# Designing a Minibinder Against a Cupin Domain

A tryptophan is the most distinctive residue of this site: large, aromatic, and flanked by leucine and serine on a strand of the target. The target is an (S)-ureidoglycine aminohydrolase cupin domain-containing protein, whose namesake enzyme acts in purine breakdown. The binder is a small helical protein. Every structure and every binding outcome below was computed, not measured.

Target sequence: MNNTTALTSAADADERWEPFVHEGVQVGEVHWLSQEIRDSGPVVSGLWRISAEAGAQLPYAVAGTEMFQVLEGEAVLEQVDGTSIKLVPGVIISLPDGYTATWRTSSDFKKFFVVA

Starting binder sequence: QRLSDEELVEQVRRLAKRMLERPPSERRFRSYLSIIRMMMGNASEEVKREIEEMLERLERRYEELMRERRRRR

In silico complex, binder last:
């Protein structure tokens, strides 16, 4: 039985960062804060980080609703219509189910996220 | 905290049963599967195979159920 202790970002020592894998390919690292499958569907939260090199250009697609706050670094979501959203520390954004864009980061990046 | 492999398998099985009893919309169904695939990324290879097999069966059953609903309409 695992200990059911509340977690904070201060408890995210290096051993808690794991590869974040999408379709068999590592895309950054994740530090999971919670994972639950409720009657209304799965709900997950955690921290995600990626280096400037690995995150230079990624396809970004959201399944469920994603909300996140930028903690470190900067990135841009380039939208199909030619507009873009600048992501800097402190920004909070909500992305709807089915949202797609091109993710570009110019720096090592970290965010807190929830997907439901 | 990440679910243990055992907890994840059990919770996926429970959700799969519920989805066949009260099927969500196709969009919601796809989102649930995508999030589950995200959750299992660090599970053992054995558990990933087990969950993927469950999801593939679920997809087939969901498609059959939705086809039957369309024919009855």
């Amino acid at each position: 039985m695992n200990n059911t202790t509340a977690l904070t970002s201060a408890a995210d020592a290096d051993e808690r960062w794991e590869p974040f894998v999408h379709e068999g390919v590592q895309v950054g690292e994740v530090h999971w804060l919670s994972q639950e499958i409720r009657d209304s569907g799965p709900v997950v939260s955690g921290l995600w980080r990626i280096s400037a090199e690995a995150g230079a250009q990624l396809p970004y697609a959201v399944a469920g609703t994603e909300m996140f706050q930028v903690l470190e670094g900067e990135a841009v979501l380039e939208q199909v219509d030619g507009t873009s959203i600048k992501l800097v520390p402190g920004v909070i954004i909500s992305l709807p189910d089915g949202y797609t864009a091109t993710w570009r980061t110019s720096s090592d990046f970290k965010k807190f996220f929830v997907v439901a | 905290q990440r679910l243990s492999d055992e907890e994840l398998v059990e919770q996926v099985r429970r959700l799969a049963k519920r989805m066949l009893e009260r099927p969500p919309s196709e969009r919601r169904f796809r989102s649930y599967l995508s999030i589950i695939r995200m959750m299992m990324g660090n599970a053992s290879e054995e558990v990933k195979r087990e969950i993927e097999e469950m999801l593939e069966r679920l997809e087939r059953r969901y498609e059959e159920l939705m086809r039957e609903r369309r024919r009855r309409r």

The tryptophan is target W32. Nearby, the target offers acidic E18, D39 and D97, hydrophobic F20, I37, V44 and V115, and strand backbone around L33 and Q35. In the starting model, the binder's N-terminal loop lay along W32 to Q35, helix 1 faced I37 and D39, and helix 2 crossed P42, A63 and D97. Each mutant below was built on the running best, which at first was the starting design.

## Mutant 1: L to V at position 15, R to L at position 18

Both binder residues sit in helix 1. L15 packed against target I37, while the R18 side chain hydrogen-bonded to the backbone of target D39. The calculation neither favored nor disfavored the pair, and the running best stayed as it was. V15 still met I37, and L18 kept contact with D39 but lost the hydrogen bond. Binder R14 newly formed a salt bridge with D39, which may have compensated.

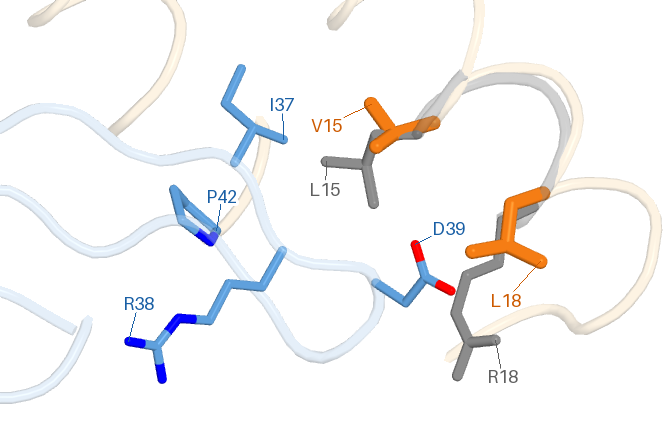
Close-up of L to V at position 15 and R to L at position 18, with the old side chains gray, the new ones orange and target residues I37, R38, D39 and P42 blue. Dashes in these pictures mark polar contacts in a single prediction; the discussion ignores those that don't recur across predictions.

## Mutant 2: S to P at position 25, N to G at position 42

Both positions are in binder loops. S25 had no steady target contact; N42 packed on target E18 and hydrogen-bonded to the backbone of P19. The mutant was predicted to bind better and became the running best. G42 only grazed E18, and P25 remained clear of the target. The contacts do not explain the gain, and the mutations were not tested apart.

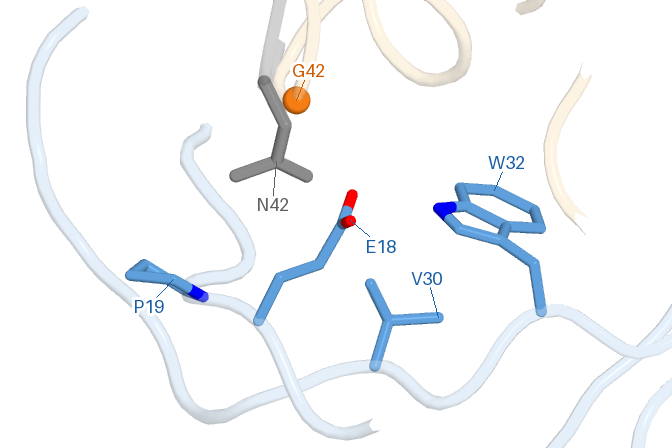
Close-up of N to G at position 42, with target residues E18, P19, V30 and W32.

## Mutant 3: Q to R at position 1, Q to G at position 11, M to Q at position 38

In the N-terminal loop, Q1 made backbone-to-backbone hydrogen bonds with target W32 and L33. In helix 1, the Q11 side chain bonded to the backbone of I37; in helix 2, M38 packed on F20. Predicted affinity was higher, and all three mutations were carried forward. R1 now paired through its backbone with L33 and Q35, G11 hardly met I37, and Q38 kept F20 while adding a hydrogen bond to H22. Glutamine's polarity probably suits that histidine, though the gain belongs to the trio.

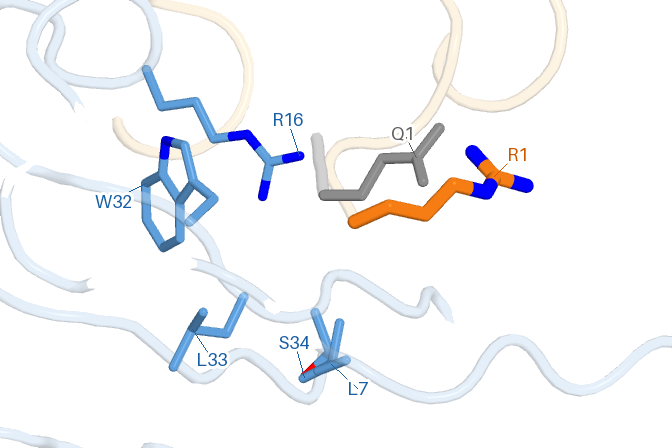
Close-up of Q to R at position 1, with target residues L7, R16, W32, L33 and S34.

## Mutant 4: G to A at position 41, M to I at position 54

Loop residue G41 lightly touched target E18; M54, in helix 3, had no steady target contact. Predicted affinity was essentially unchanged, so the running best was kept. A41 packed on target V21, but binder M39 lost its backbone hydrogen bond to Q35. Gain and loss may have offset each other.

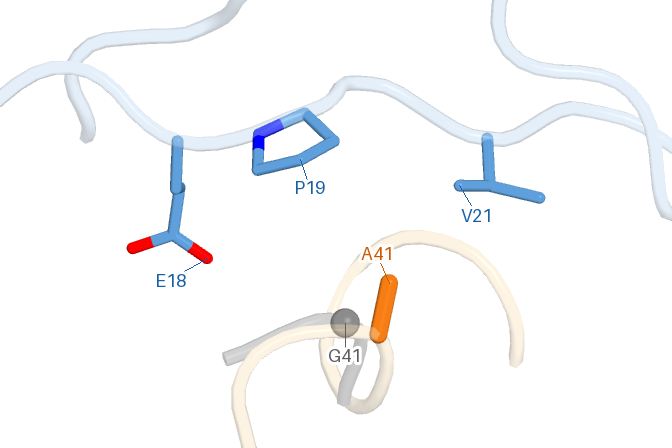
Close-up of G to A at position 41, with target residues E18, P19 and V21.

## Mutant 5: R to G at position 2, L to W at position 15

R2, in the N-terminal loop, formed a salt bridge with target E18 and packed on Q35. L15, in helix 1, touched I37, D39 and G41. The calculation saw no real difference, and neither mutation was kept. G2 gave up the salt bridge, while W15 held on to I37 only. Tryptophan, like leucine, is hydrophobic, which likely keeps it compatible with I37.

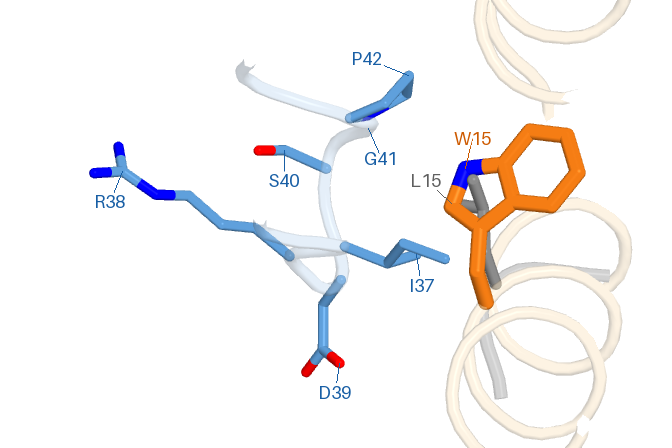
Close-up of L to W at position 15, with target residues I37, R38, D39, S40, G41 and P42.

## Mutant 6: Y to N at position 32, S to T at position 34, E to R at position 53

Y32, in helix 2, hydrogen-bonded through its side chain to the backbone of target S40 and packed on G41 and P42. S34, in the same helix, lightly touched H22 and A63; E53, in helix 3, had no steady contact. The mutant was favored by the calculation and became the running best. N32 kept the S40 bond and P42, and T34 packed on A63. Threonine's extra methyl group plausibly suits that alanine, but the mutations' separate shares are unknown.

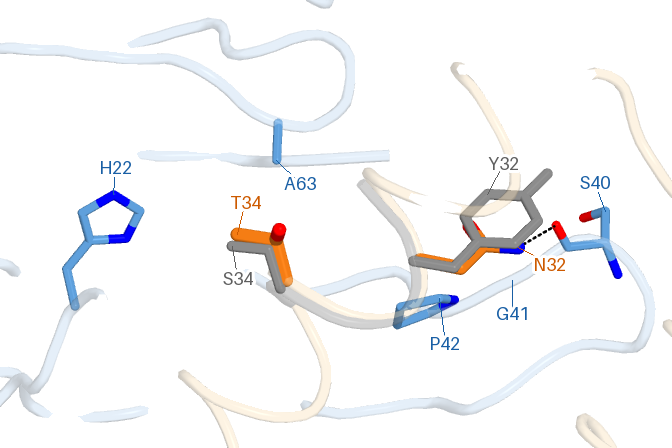
Close-up of Y to N at position 32 and S to T at position 34, with target residues H22, S40, G41, P42 and A63.

## Mutant 7: R to T at position 28, R to Q at position 37, G to P at position 41

Helix 2 residues R28 and R37 made only slight contacts, R28 with target S40, G64 and A116, and R37 with V21. Loop residue G41 brushed E18 and P19. Predicted binding was about level, and the running best stood. P41 packed on V21, but binder S31 and N32 lost hydrogen bonds to the backbones of G64 and S40. Those losses may have canceled the added packing.

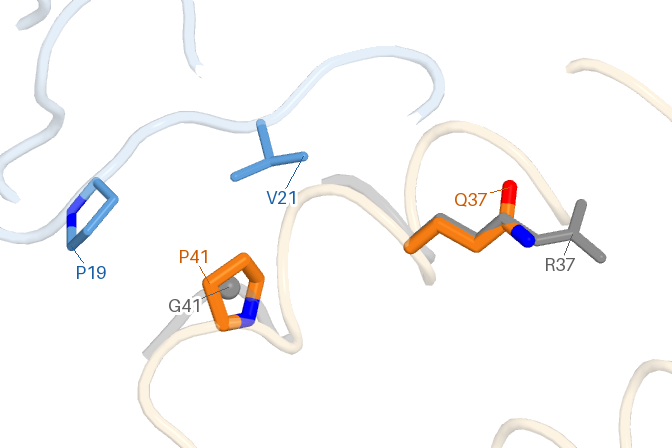
Close-up of G to P at position 41 and R to Q at position 37, with target residues P19 and V21.

## Mutant 8: L to D at position 8, R to N at position 18

Both residues are in helix 1: L8 lightly touched target I37, and R18 packed on D39. The pair was predicted to weaken binding and was dropped. N18 hydrogen-bonded to the backbone of D39, yet binder R1 lost its backbone pairing and R2 its salt bridge with E18. Aspartate's charge is probably a poor neighbor for hydrophobic I37.

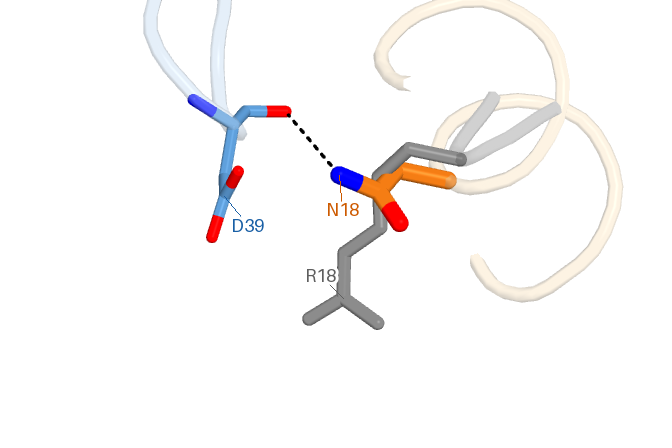
Close-up of R to N at position 18, with target residue D39.

## Mutant 9: L to E at position 3, R to Q at position 27, N to R at position 32

Loop residue L3 bonded through its backbone to target Q35 and packed on Q35 and I37. In helix 2, R27 packed on D97, and N32 bonded to the backbone of S40 and met P42. This mutant was disfavored by the calculation, and the running best remained. E3 lost steady contact, although Q27 hydrogen-bonded to D97 and R32 kept S40 while adding G41. R1 and R2 again lost their bonds. A charged glutamate likely suits I37 less well than leucine.

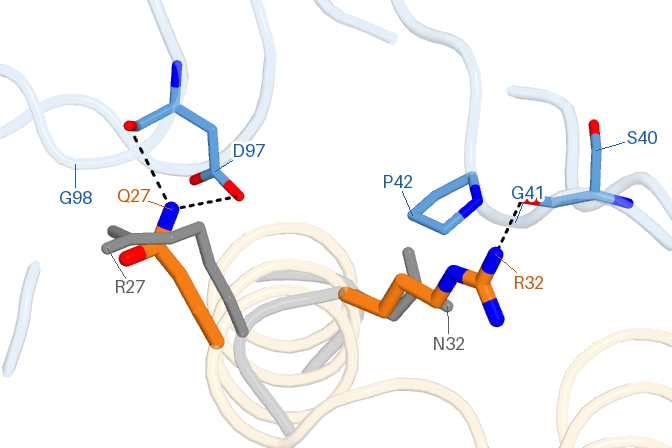
Close-up of N to R at position 32 and R to Q at position 27, with target residues S40, G41, P42, D97 and G98.

## Mutant 10: R to Y at position 2, L to S at position 15, I to L at position 35

Loop residue R2 held its salt bridge with target E18 and packed on W32 and Q35. L15, in helix 1, met I37, D39 and G41; I35, in helix 2, packed on P42, V44, A63 and V115. Predicted affinity was lower, and none of the three was adopted. Y2 spread over N3, L7, L33, S34 and Q35, but S15 scarcely reached I37, L35 lost V44, and R1 lost its backbone pairing. Small, polar serine probably offers I37 too little hydrophobic surface.

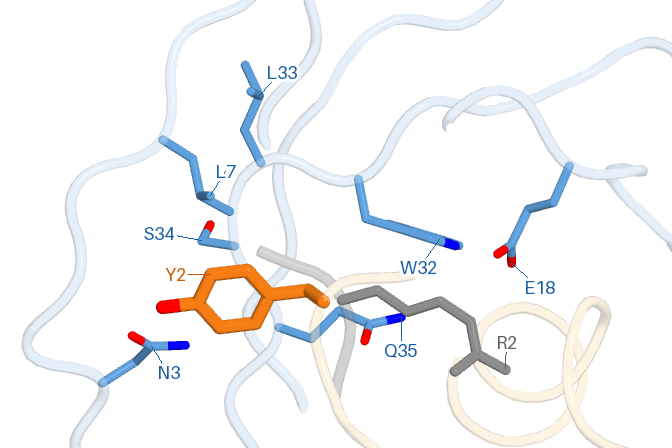
Close-up of R to Y at position 2, with target residues N3, L7, E18, W32, L33, S34 and Q35.

## Mutant 11: L to Q at position 3, R to D at position 14, R to F at position 27

L3 joined the target through Q35 and I37. R14, in helix 1, just reached I37, and R27, in helix 2, packed on D97. The mutant was predicted to bind far worse, so the running best was retained. Q3 moved to E36 and the backbone of I37, D14 made no steady contact, and F27 packed on G98 instead of D97. Phenylalanine has no positive charge to offer D97, a likely but unisolated part of the loss.

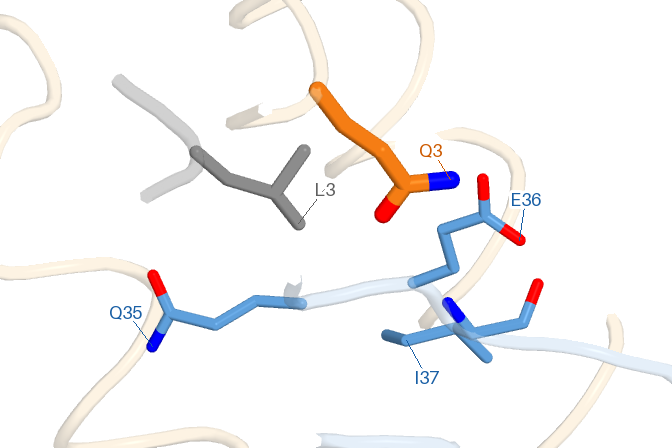
Close-up of L to Q at position 3, with target residues Q35, E36 and I37.

## Mutant 12: R to Q at position 1, I to V at position 36, G to M at position 41

R1 paired through its backbone with target L33 and Q35. I36, in helix 2, slightly touched P42, and loop residue G41 brushed E18 and P19. The calculation showed no meaningful change, and the running best held. Q1 kept L33 alone, V36 behaved like I36, and M41 packed on V21. Binder G42, however, lost its backbone bond to E18, which may have offset that packing.

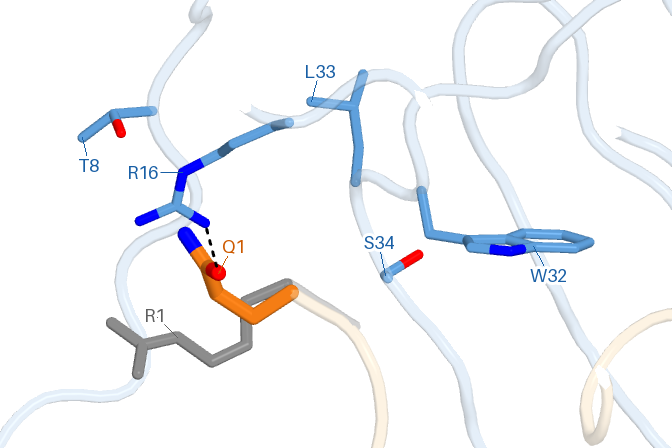
Close-up of R to Q at position 1, with target residues T8, R16, W32, L33 and S34.

## Mutant 13: R to L at position 2, N to Y at position 32

R2 again supplied the salt bridge with target E18, and N32 the side-chain bond to the backbone of S40. Binding was predicted to be weaker, and both mutations were set aside. L2 packed on L7, W32, L33, S34 and Q35, and Y32 kept its S40 bond while covering more of the neighboring loop. Yet R1 lost its backbone pairing. The added packing leaves the result largely unexplained.

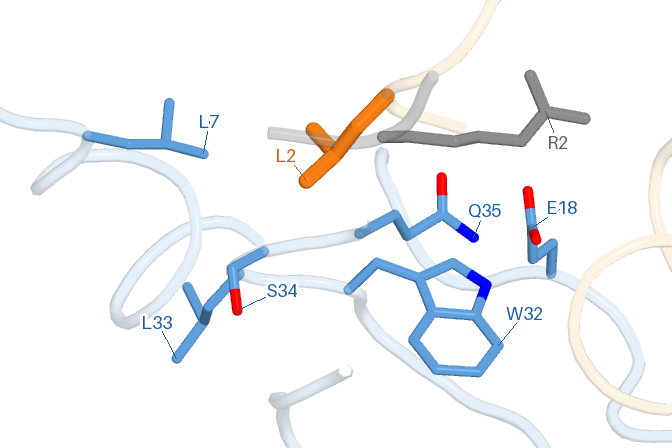
Close-up of R to L at position 2, with target residues L7, E18, W32, L33, S34 and Q35.

## Mutant 14: G to N at position 11, R to A at position 14, V to T at position 47

G11 and R14, in helix 1, each made slight contact with target I37; V47, in helix 3, had no steady contact. Predicted affinity barely moved, and the running best was unchanged. N11 packed on I37, while A14 and T47 made no steady contact. Positions that touched so little probably had little to lose.

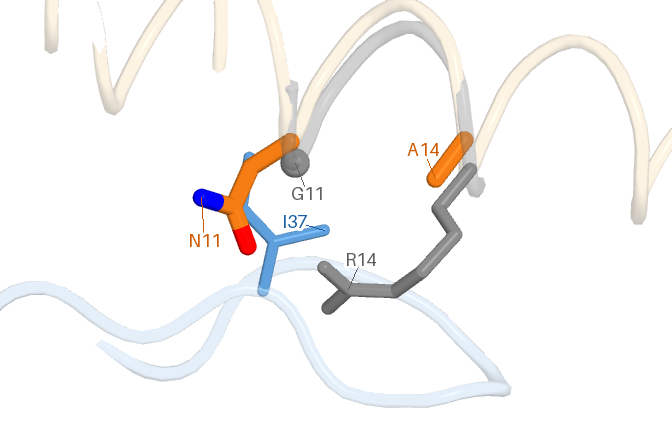
Close-up of G to N at position 11 and R to A at position 14, with target residue I37.

## Mutant 15: V to A at position 12, I to Y at position 35

V12, in helix 1, grazed target I37, and I35, in helix 2, packed on P42, V44, A63 and V115. The calculation disfavored this pair, which was not kept. Y35 gained a side-chain hydrogen bond to the backbone of A63 but lost V44, and S31 lost its bonds to G64 and D97. Tyrosine is bulkier and more polar than isoleucine, which may suit this hydrophobic patch less well.

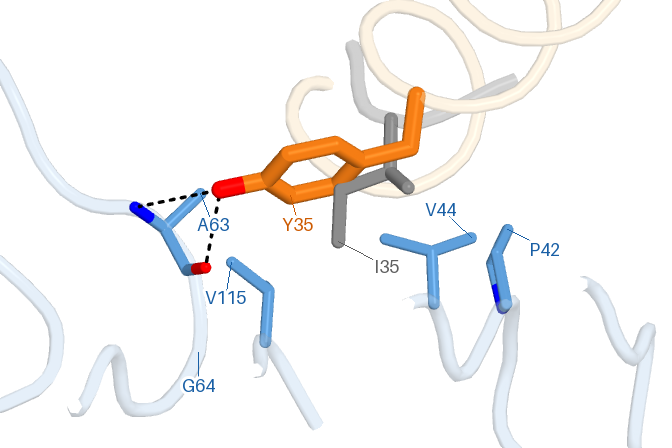
Close-up of I to Y at position 35, with target residues P42, V44, A63, G64 and V115.

## Mutant 16: R to Q at position 1, R to F at position 14

R1 held its backbone pairing with target L33 and Q35, and R14 lightly touched I37. The outcome was a near tie, leaving the running best in place. Q1 paired with W32 and L33, again through its backbone, and F14 packed on D39. An uncharged aromatic ring probably gains little from an acidic partner.

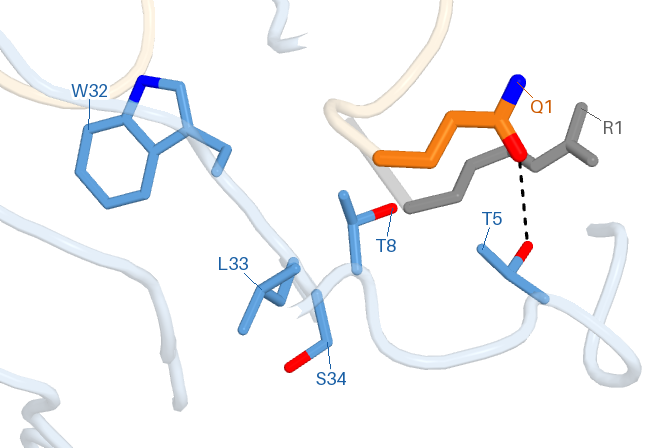
Close-up of R to Q at position 1, with target residues T5, T8, W32, L33 and S34.

## The Final Design

The overall best was the design from mutant 6, carrying the mutations of mutants 2, 3 and 6. It was predicted to bind far better than the start, with a confidently modelled interface.

Final binder sequence: RRLSDEELVEGVRRLAKRMLERPPPERRFRSNLTIIRQMMGGASEEVKREIERMLERLERRYEELMRERRRRR

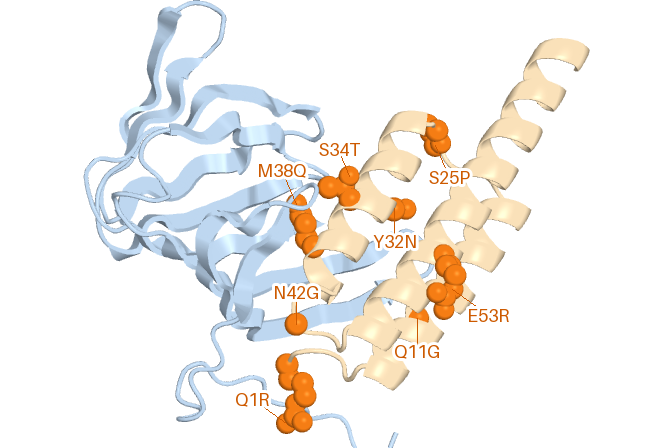
The whole final complex, with the target pale blue, the binder pale orange and the side chains that differ from the start shown as orange spheres.

## What This Target Wants From a Binder

Because mutations were always tested together, these lessons are what the predictions favor, not proven rules.

Along target W32 to Q35, they favor a binder N-terminal loop that pairs through its backbone. At position 1, R and Q were nearly interchangeable. Position 3 favors leucine, which reaches I37; mutants with E or Q there fared worse. At position 2, arginine can pair with E18, but glycine cost nothing visible, whereas mutants with Y or L did worse despite broad packing.

Facing I37, position 15 favors a hydrophobic side chain: L, V and W were all tolerated, while the mutant with serine lost ground. An acidic residue at position 8 is best avoided.

In helix 2, position 27 favors arginine beside acidic D97, and position 35 favors isoleucine against P42, V44, A63 and V115. Position 32 favors asparagine, which bonds to the S40 backbone; Y and R did so too, but their extra bulk brought no predicted benefit. T34 against A63 and Q38 beside F20 and H22 belonged to improved mutants, though neither was isolated.

Position 41 accepted G, A, P and M alike, so packing on V21 earned nothing noticeable. The broader caution is that more contact did not reliably mean stronger predicted binding: favor matched chemistry and an intact backbone pairing over sheer bulk.